Client: One histidine stands out in this site, far along the chain from the rest of it. The target is a haloacid dehalogenase domain protein hydrolase from Desulfovibrionaceae, and the binder is a 93-residue minibinder.

Target: MTHSRGNAAPHIDVIFFDFSGVLAEEGFIEGLRAIGRAQGLDPEAAMHTATDLCYSTGYVNGRADEAAWWNAVRAATGMTGTDAALRAEIMNRFTVRPEMLRAADAVRAAGLRTAILSDHTNWLEEIDAAHGVYRHFDRVFNSFREGLNKRDPGFFTHATAIMGVAPARAAFFDDNVGHIGRATALGIQARLFTGHDAFRADLAALAPQVALPAGWPG

Starting binder: PPPLTPEQRQILKLIKQLEELKRLLQRRNRRRRRRDHDDDDDDDDALDFFLRAGDWDDDIKDMFRQFAENGDGDFEAVIDDLIDQLKRRLRRQ

The predicted pose of the binder on its target:
Amino acid sequence: MTHSRGNAAPHIDVIFFDFSGVLAEEGFIEGLRAIGRAQGLDPEAAMHTATDLCYSTGYVNGRADEAAWWNAVRAATGMTGTDAALRAEIMNRFTVRPEMLRAADAVRAAGLRTAILSDHTNWLEEIDAAHGVYRHFDRVFNSFREGLNKRDPGFFTHATAIMGVAPARAAFFDDNVGHIGRATALGIQARLFTGHDAFRADLAALAPQVALPAGWPG
Amino acid sequence: PPPLTPEQRQILKLIKQLEELKRLLQRRNRRRRRRDHDDDDDDDDALDFFLRAGDWDDDIKDMFRQFAENGDGDFEAVIDDLIDQLKRRLRRQ
């Protein structure tokens, strides 16, 4: 006797989505590069330094505030300008992808739960207030509020424990190879997000019951 | 054959870096198991060379540090899975 479902997809109960580069365009990196170019700095060096300072000041984990981060950035890179002016160059670049929010809705309609799992700051809450992101998800794990980040495997174990899901029954989409590697090492069904076609194929393999909206890009 | 796109070039670069990361971690683990005393200079030299090698993606450097620091054997399966995912991207073009 054979079971016709022996080749079926893993049983996924929860799908975790990164924010930057998955649910929205990548605003931090591109904004920091743009500031560097506009001010005659090396844009890669300025971006790497500012990003590293987000971690080392503790801003990414809510242990420092935005002003402390900008002060450290200006001191280390030579960037000039007020917090408001610098922030505007970055915030304008977080273009939310409405088709990805509709994909999250489709996941929930199929009976799965959804969550955001993001290394971000208090800015994610501001983006939600402006664009209505959080209402598409059952839970939001923002590093700024959780005190953990995706450079630490503990953020993944924290998130799966809160959602009450075994790692093998959780899927995770992120555009960062290191985050995918850490999640995979913990047994999470992690998939590298590189675009809409790859996402559709990976989602179909993981959760074939999910019907993506008509006119899916790609 | 048609020239590679920028995306395809980046994918191939990442595959090559992941393959080398696997080889480096395998060599490091073999040396650490065979040492008779607390001289770990060879492992530190390999890590230092990898981290200073110019054109590595930052995420790959971070993966090396984490796997090297933890010393766990499952890095091969994790790296192989990532390589497979990247290779599937190339086939979809």

How do they meet?

Consultant: Every structure and binding verdict here comes from computation, with nothing measured. That histidine, target His48, hydrogen-bonds to Asp58 on the binder's third helix, which also reaches target Asn176 and Arg182. The binder's fourth helix lies across a target helix, a strand containing Leu192, and the loop residue Thr194. Each candidate is compared with the working design, the best so far.

Client: What about D58E+R89L? Asp58 bonds to that histidine, while Arg89 hydrogen-bonds to target Thr194 and rests against Ala198.

Consultant: Predicted binding is weaker. Glu58 finds no steady partner, and Leu89 lies against target Leu192 and Thr194 but cannot hydrogen-bond. Either lost bond could be responsible.

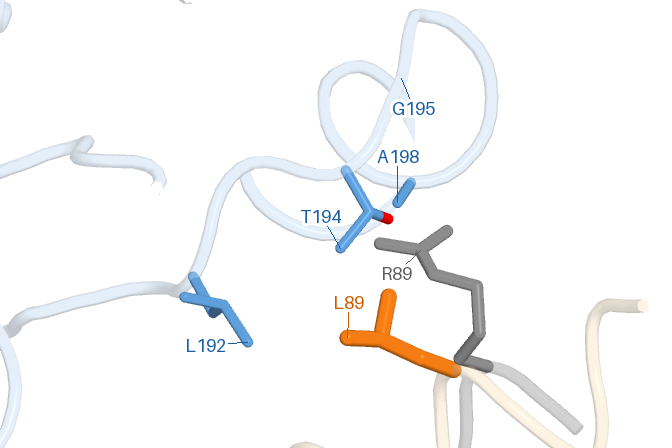
R89L near target Leu192, Thr194 and Ala198, with the old side chain gray, the new one orange and target residues blue. Each close-up shows one of several predicted models, with close polar atoms joined by dashes; the description keeps to bonds found in a majority of the models.

Client: And E7K+Q85H? Glu7 grazes target Thr194. Gln85 hydrogen-bonds to the backbone of target Ala190 and Leu192 and leans on Arg191.

Consultant: This candidate ranks far lower, with no reliable docking. Glutamine's amide can both donate and accept hydrogen bonds along a strand edge, and a histidine ring may not match that geometry.

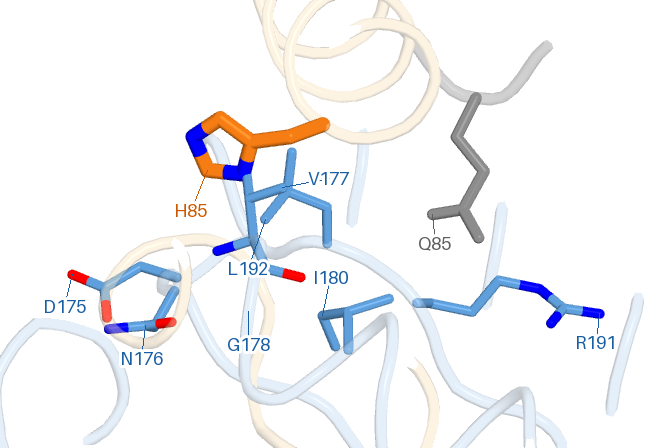
Q85H, overlaid on the earlier pose, near target Ile180, Arg191 and Leu192.

Client: In M63T+Q66D, Met63 starts out covering target Val177 and Gly178, and Gln66 hydrogen-bonding to Arg182.

Consultant: Predicted affinity decreases sharply, and the binder's placement becomes uncertain. Aspartate might seem a good partner for arginine, but both replacements are shorter and may fall short of the target.

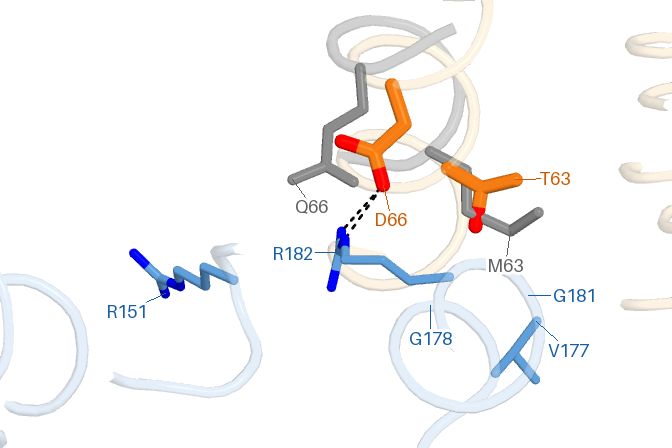
M63T+Q66D with target Val177, Gly178 and Arg182.

Client: How does D59A+Q85D fare? Asp59 hydrogen-bonds to target Asn176, and Gln85 holds the strand.

Consultant: It is predicted to bind far more weakly, without a trustworthy pose. Alanine has no polar side chain, and aspartate cannot donate to a backbone carbonyl, so both attachments probably suffer.

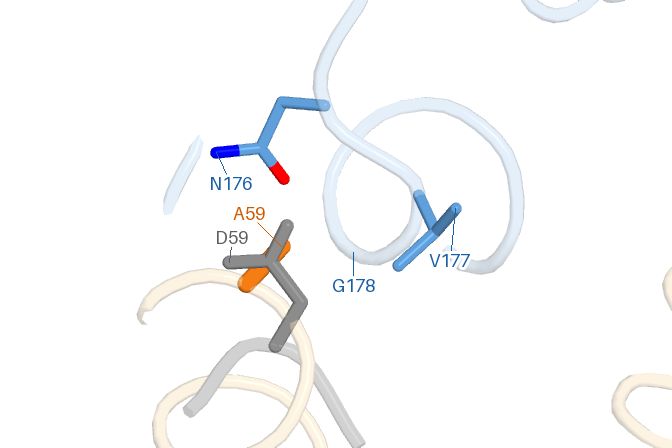
D59A beside target Asn176, Val177 and Gly178.

Client: Q85W+R89E replaces the binder's links to the target strand and Thr194.

Consultant: The pair is predicted to impair binding severely, and no clear complex emerges. Tryptophan may be too bulky, while Glu89 could bring negative charge toward target Asp202.

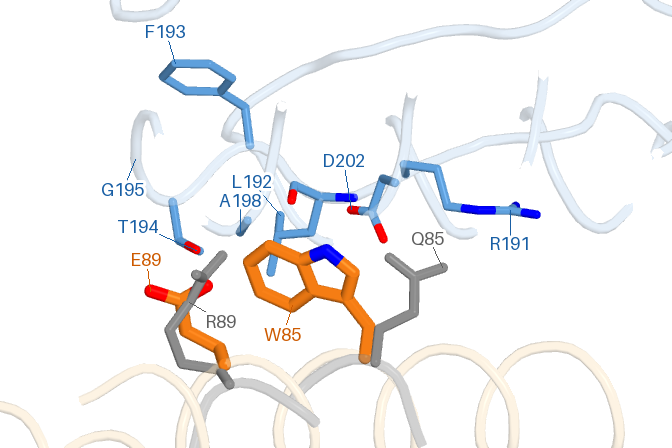
Q85W+R89E, overlaid on the earlier pose, near target Leu192, Thr194 and Asp202.

Client: What of E7Q+Q85L, changing the light touch on target Thr194 and the strand-bonding glutamine?

Consultant: It ranks much lower and has no dependable pose. Leucine is close to glutamine in size but cannot bond to backbone. Since Glu7 is peripheral, I suspect position 85.

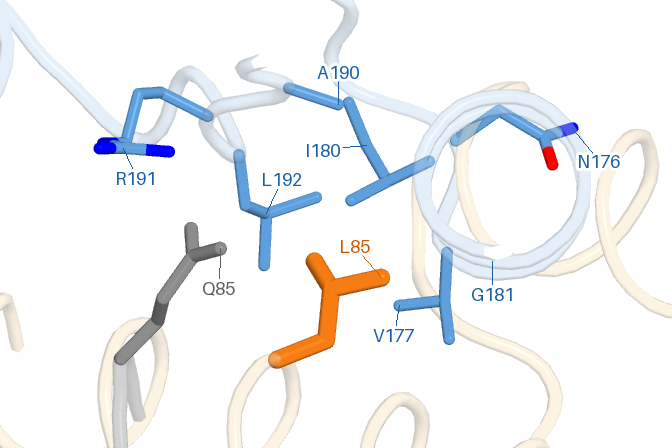
Q85L, overlaid on the earlier pose, near target Ala190, Arg191 and Leu192.

Client: Consider V78S+Q85K. Val78 sits against target Gly181, Thr184 and Ala185, with Gln85 on the strand.

Consultant: Predicted binding is much weaker, and the docking is unresolved. Serine offers little nonpolar surface to that shallow patch. Lysine cannot accept a hydrogen bond and may be repelled by target Arg191.

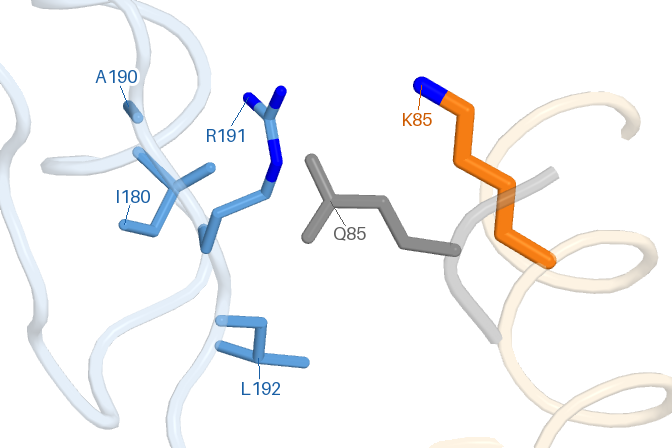
Q85K with target Ile180, Ala190, Arg191 and Leu192.

Client: And Q85F+R89K, where the originals bond to the target strand and Thr194?

Consultant: Again predicted affinity decreases steeply, leaving no credible arrangement. Lysine preserves the charge at 89, but phenylalanine would probably leave the strand's backbone groups without a partner.

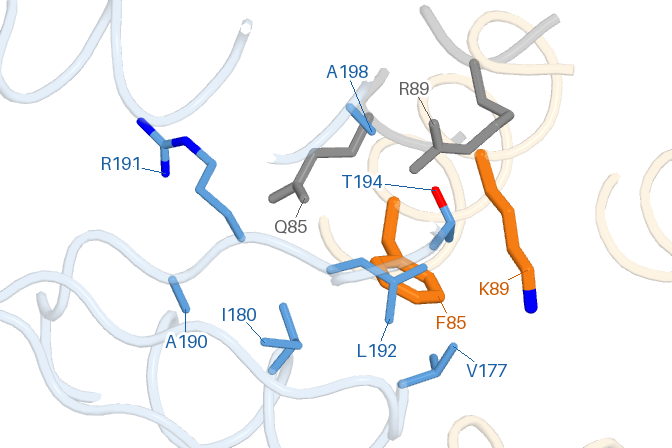
Q85F+R89K, overlaid on the earlier pose, near target Arg191, Leu192 and Thr194.

Client: D59L+V78I alters the partner of target Asn176 and the valine over Gly181 and Ala185.

Consultant: This candidate ranks far lower, its placement uncertain. Leucine removes a hydrogen bond, and isoleucine might crowd a close fit between helices. Their effects cannot be separated.

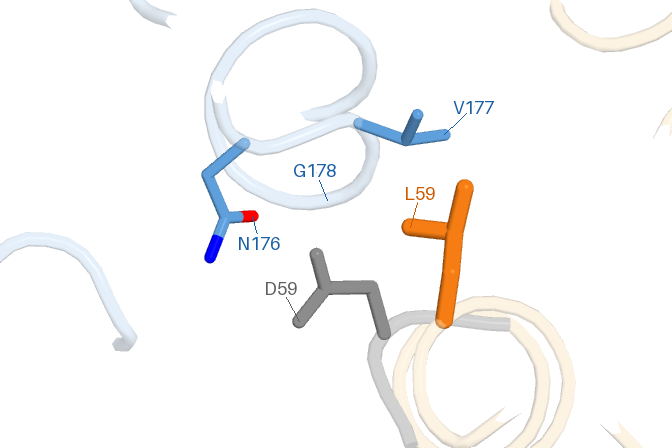
D59L, overlaid on the earlier pose, beside target Asn176, Val177 and Gly178.

Client: What happens with L14Q+R89N? Leu14, on the first helix, has no steady target contact, and Arg89 meets target Thr194 and Ala198.

Consultant: These mutations are predicted to improve binding, and both enter the working design. Asn89 keeps those contacts and adds a hydrogen bond to the backbone of target Leu192, while Gln14 brushes Val177. Elsewhere, binder Asp62 forms a salt bridge with target Arg151, Asp59 bonds to the Val177 backbone, and Arg92 settles against Ala198. A compact amide may seat the helix better, though neither mutation appears alone.

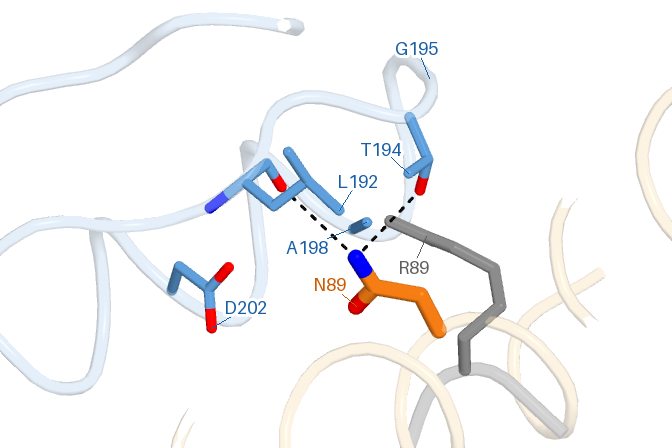
R89N among target Leu192, Thr194, Ala198 and Asp202.

Client: D80E+D81T? Asp80 has no lasting contact, and Asp81 only skims target Thr184.

Consultant: Predicted binding is essentially unchanged, so the working design stays. Glu80 remains free and Thr81 skims the same residue, as suits positions at the margin.

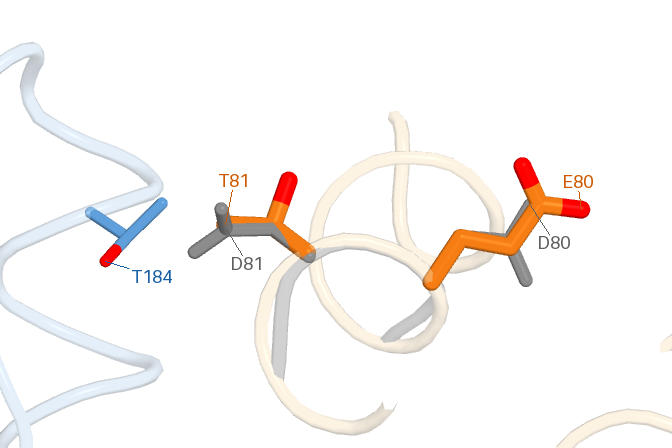
D80E+D81T near target Thr184.

Client: Take L18I+D59A+Q66M+N89Q. On the target, Leu18 touches Val177, Asp59 engages Asn176 and the Val177 backbone, Gln66 bonds to Arg182, and Asn89 to Leu192 and Thr194.

Consultant: It is predicted to bind much more weakly. Ile18 loses contact, Ala59 only grazes the surface, and Met66 lies against target Arg182 without a hydrogen bond. Gln89 keeps Thr194 but misses the Leu192 backbone. The accumulated polar losses are a likely cause.

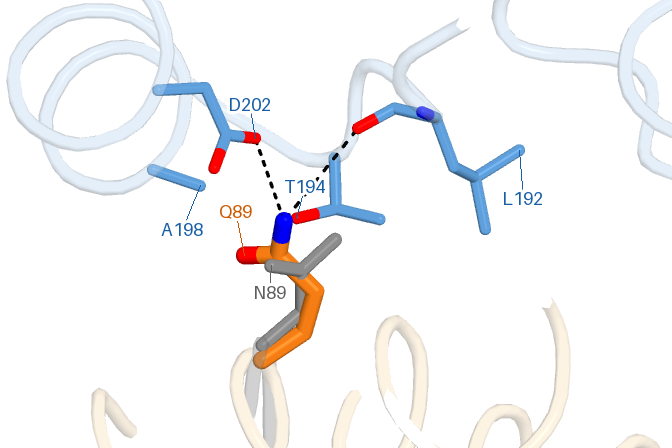
N89Q with target Leu192, Thr194 and Ala198.

Client: How about D59N+Q85R? Asp59 sits at target Asn176 and Val177, and Gln85 on the strand edge.

Consultant: Predicted affinity decreases greatly, with no convincing pose. Arginine cannot replace the amide's acceptor and would sit beside target Arg191. That may mask whatever the milder D59N does.

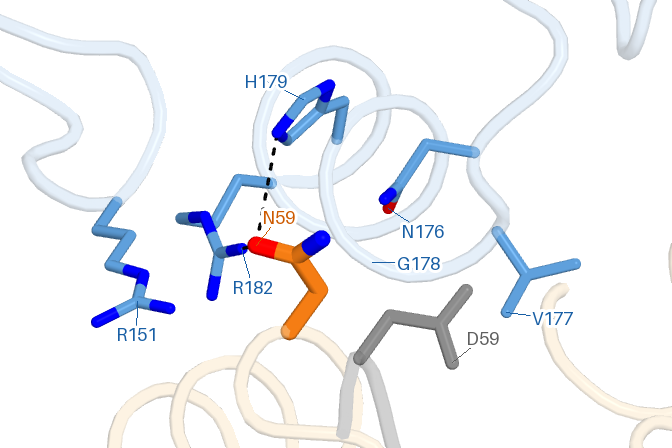
D59N near target Arg151, Asn176 and Val177.

Client: In D58M+Q85L, the original Asp58 bonds to target His48 but lies near the like-charged Asp52, and Gln85 bonds to the strand.

Consultant: The candidate ranks far lower and finds no reliable position. Any relief from repulsion apparently fails to offset removing polar groups from both attachments.

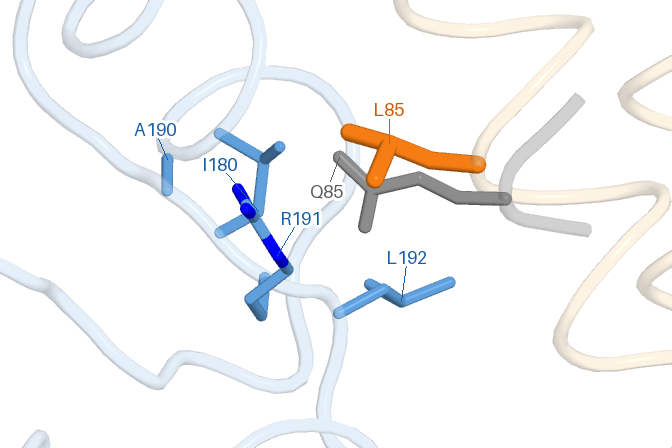
Q85L beside target Ala190, Arg191 and Leu192.

Client: What about E7M+Q10K+I11L+A77N? None of these binder positions steadily touches the target in the working design.

Consultant: Predicted binding is stronger, and all are carried forward. Met7 rests on target Thr194, Leu11 brushes Leu192 and Thr194, and Lys10 grazes Asp175, while Asn77 stays clear. Binder Gln14 now sits firmly against target Val177. The first helix plausibly widens the interface, although no single mutation can be credited. The backbone bonds from binder Asp59 and Asn89 disappear, so those seem dispensable.

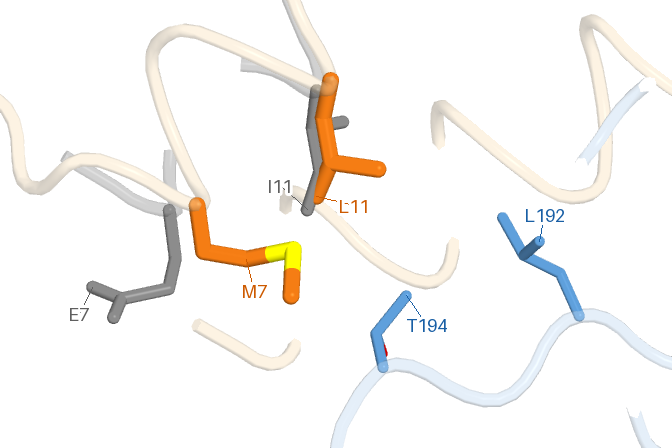
E7M+I11L near target Leu192 and Thr194.

Client: And Q14L+M63Q? Gln14 lies against target Val177, and Met63 against Gly178.

Consultant: They are predicted to impair binding heavily. Leu14 keeps its contact, but Gln63 only skims target Gly178, Gly181 and Arg182. Binder Asp58 and Asp59 also lose their bonds to target His48 and Asn176. Methionine's flexible, nonpolar chain may be what seats the third helix over the exposed glycine.

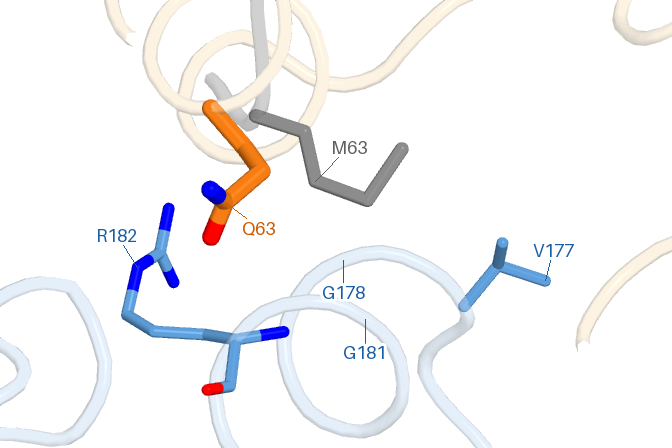
M63Q with target Val177, Gly178, Gly181 and Arg182.

Client: Consider Q14D+D81N+N89L+R92F. On the target, Gln14 touches Val177, Asp81 grazes Thr184, Asn89 bonds to Thr194, and Arg92 contacts Ala198 and forms a salt bridge with Asp202.

Consultant: This ranks lower. Asn81 meets target Thr184, Leu89 covers Leu192 and Thr194, and Phe92 spreads over Asp197, Ala198 and Ala201. However, Asp14 scarcely reaches Val177, and binder Met63 and Leu86 lose their contacts. The added packing seems not to repay these losses, or the missing hydrogen bond and salt bridge.

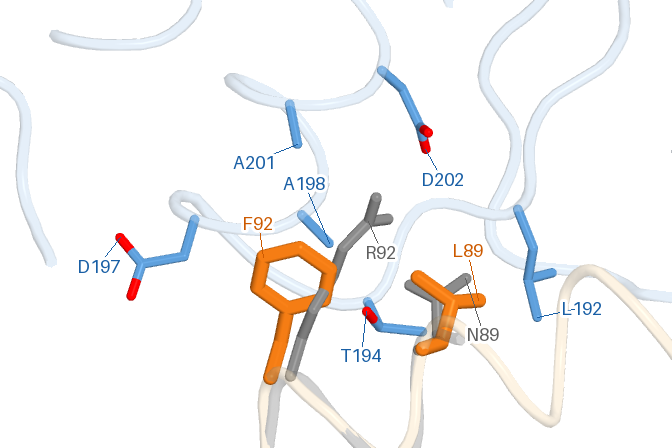
N89L+R92F among target Leu192, Thr194, Ala198 and Asp202.

Client: What of L11N+Q66N+V78T+R92Y? On the target, Leu11 brushes Leu192 and Thr194, Gln66 touches Pro153 and bonds to Arg182, Val78 covers Gly181 and Ala185, and Arg92 pairs with Asp202.

Consultant: Predicted affinity decreases, and the binder shifts. Asn11 bonds to the backbone of target Thr194, but Asn66 loses the Arg182 hydrogen bond, Thr78 has no steady contact, and Tyr92 merely grazes Asp197. Binder Asp62 trades target Arg151 for Arg182. The new polar contacts probably cannot make up for the lost ones.

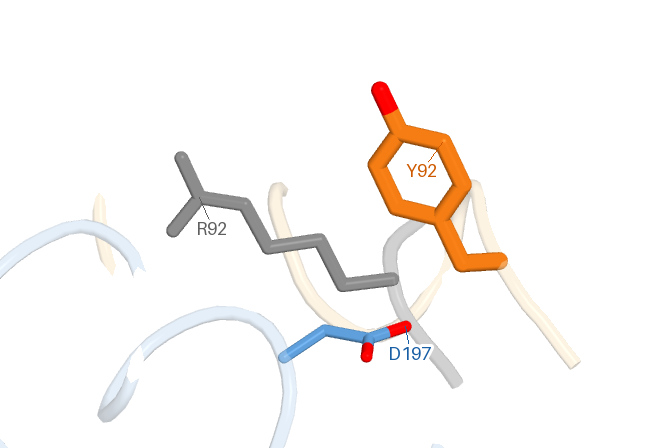
R92Y near target Asp197, with the old binder overlaid on the new pose.

Client: Which design comes out best overall?

Consultant: The one carrying E7M+Q10K+I11L+L14Q+A77N+R89N. It ranks far higher than the start, with a confidently predicted interface.

Final binder: PPPLTPMQRKLLKQIKQLEELKRLLQRRNRRRRRRDHDDDDDDDDALDFFLRAGDWDDDIKDMFRQFAENGDGDFENVIDDLIDQLKRNLRRQ

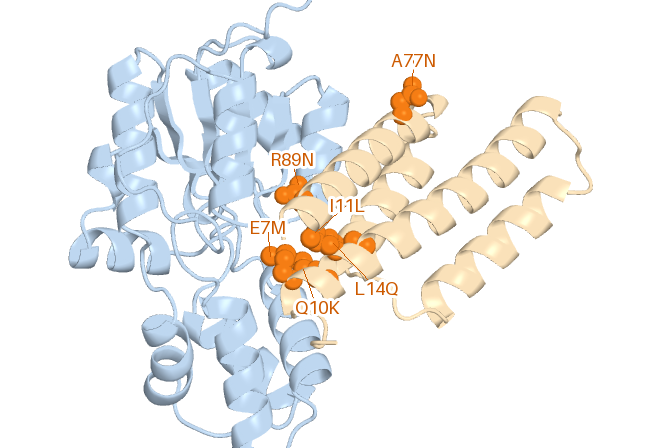
The whole final complex, target pale blue and binder pale orange, with side chains that differ from the start as orange spheres.

Client: So what does this target want from a binder?

Consultant: The predictions most consistently favor glutamine at binder position 85, bonding to the backbone of target Ala190 and Leu192. Every candidate replacing it loses a reliable pose, though each also carries another mutation.

They favor polar partners around it: Asn89 for target Thr194, Arg92 for Asp202 and, on the third helix, Asp58 for His48, Asp59 for Asn176, Asp62 for Arg151 and Gln66 for Arg182. Nonpolar binder residues fill the spaces between, with Met63 over target Gly178, Val78 over Gly181 and Ala185, Leu82 against Ile180, and Leu86 against Leu192. The first helix adds Met7 at target Thr194 and Gln14 at Val177, while binder positions 80 and 81 look tolerant.

Because mutations come in groups, the cautions are inferences. The predictions argue against replacing Gln85, trading hydrogen bonds or salt bridges for hydrophobic bulk, shortening Gln66, and putting polar side chains at 63 or 78.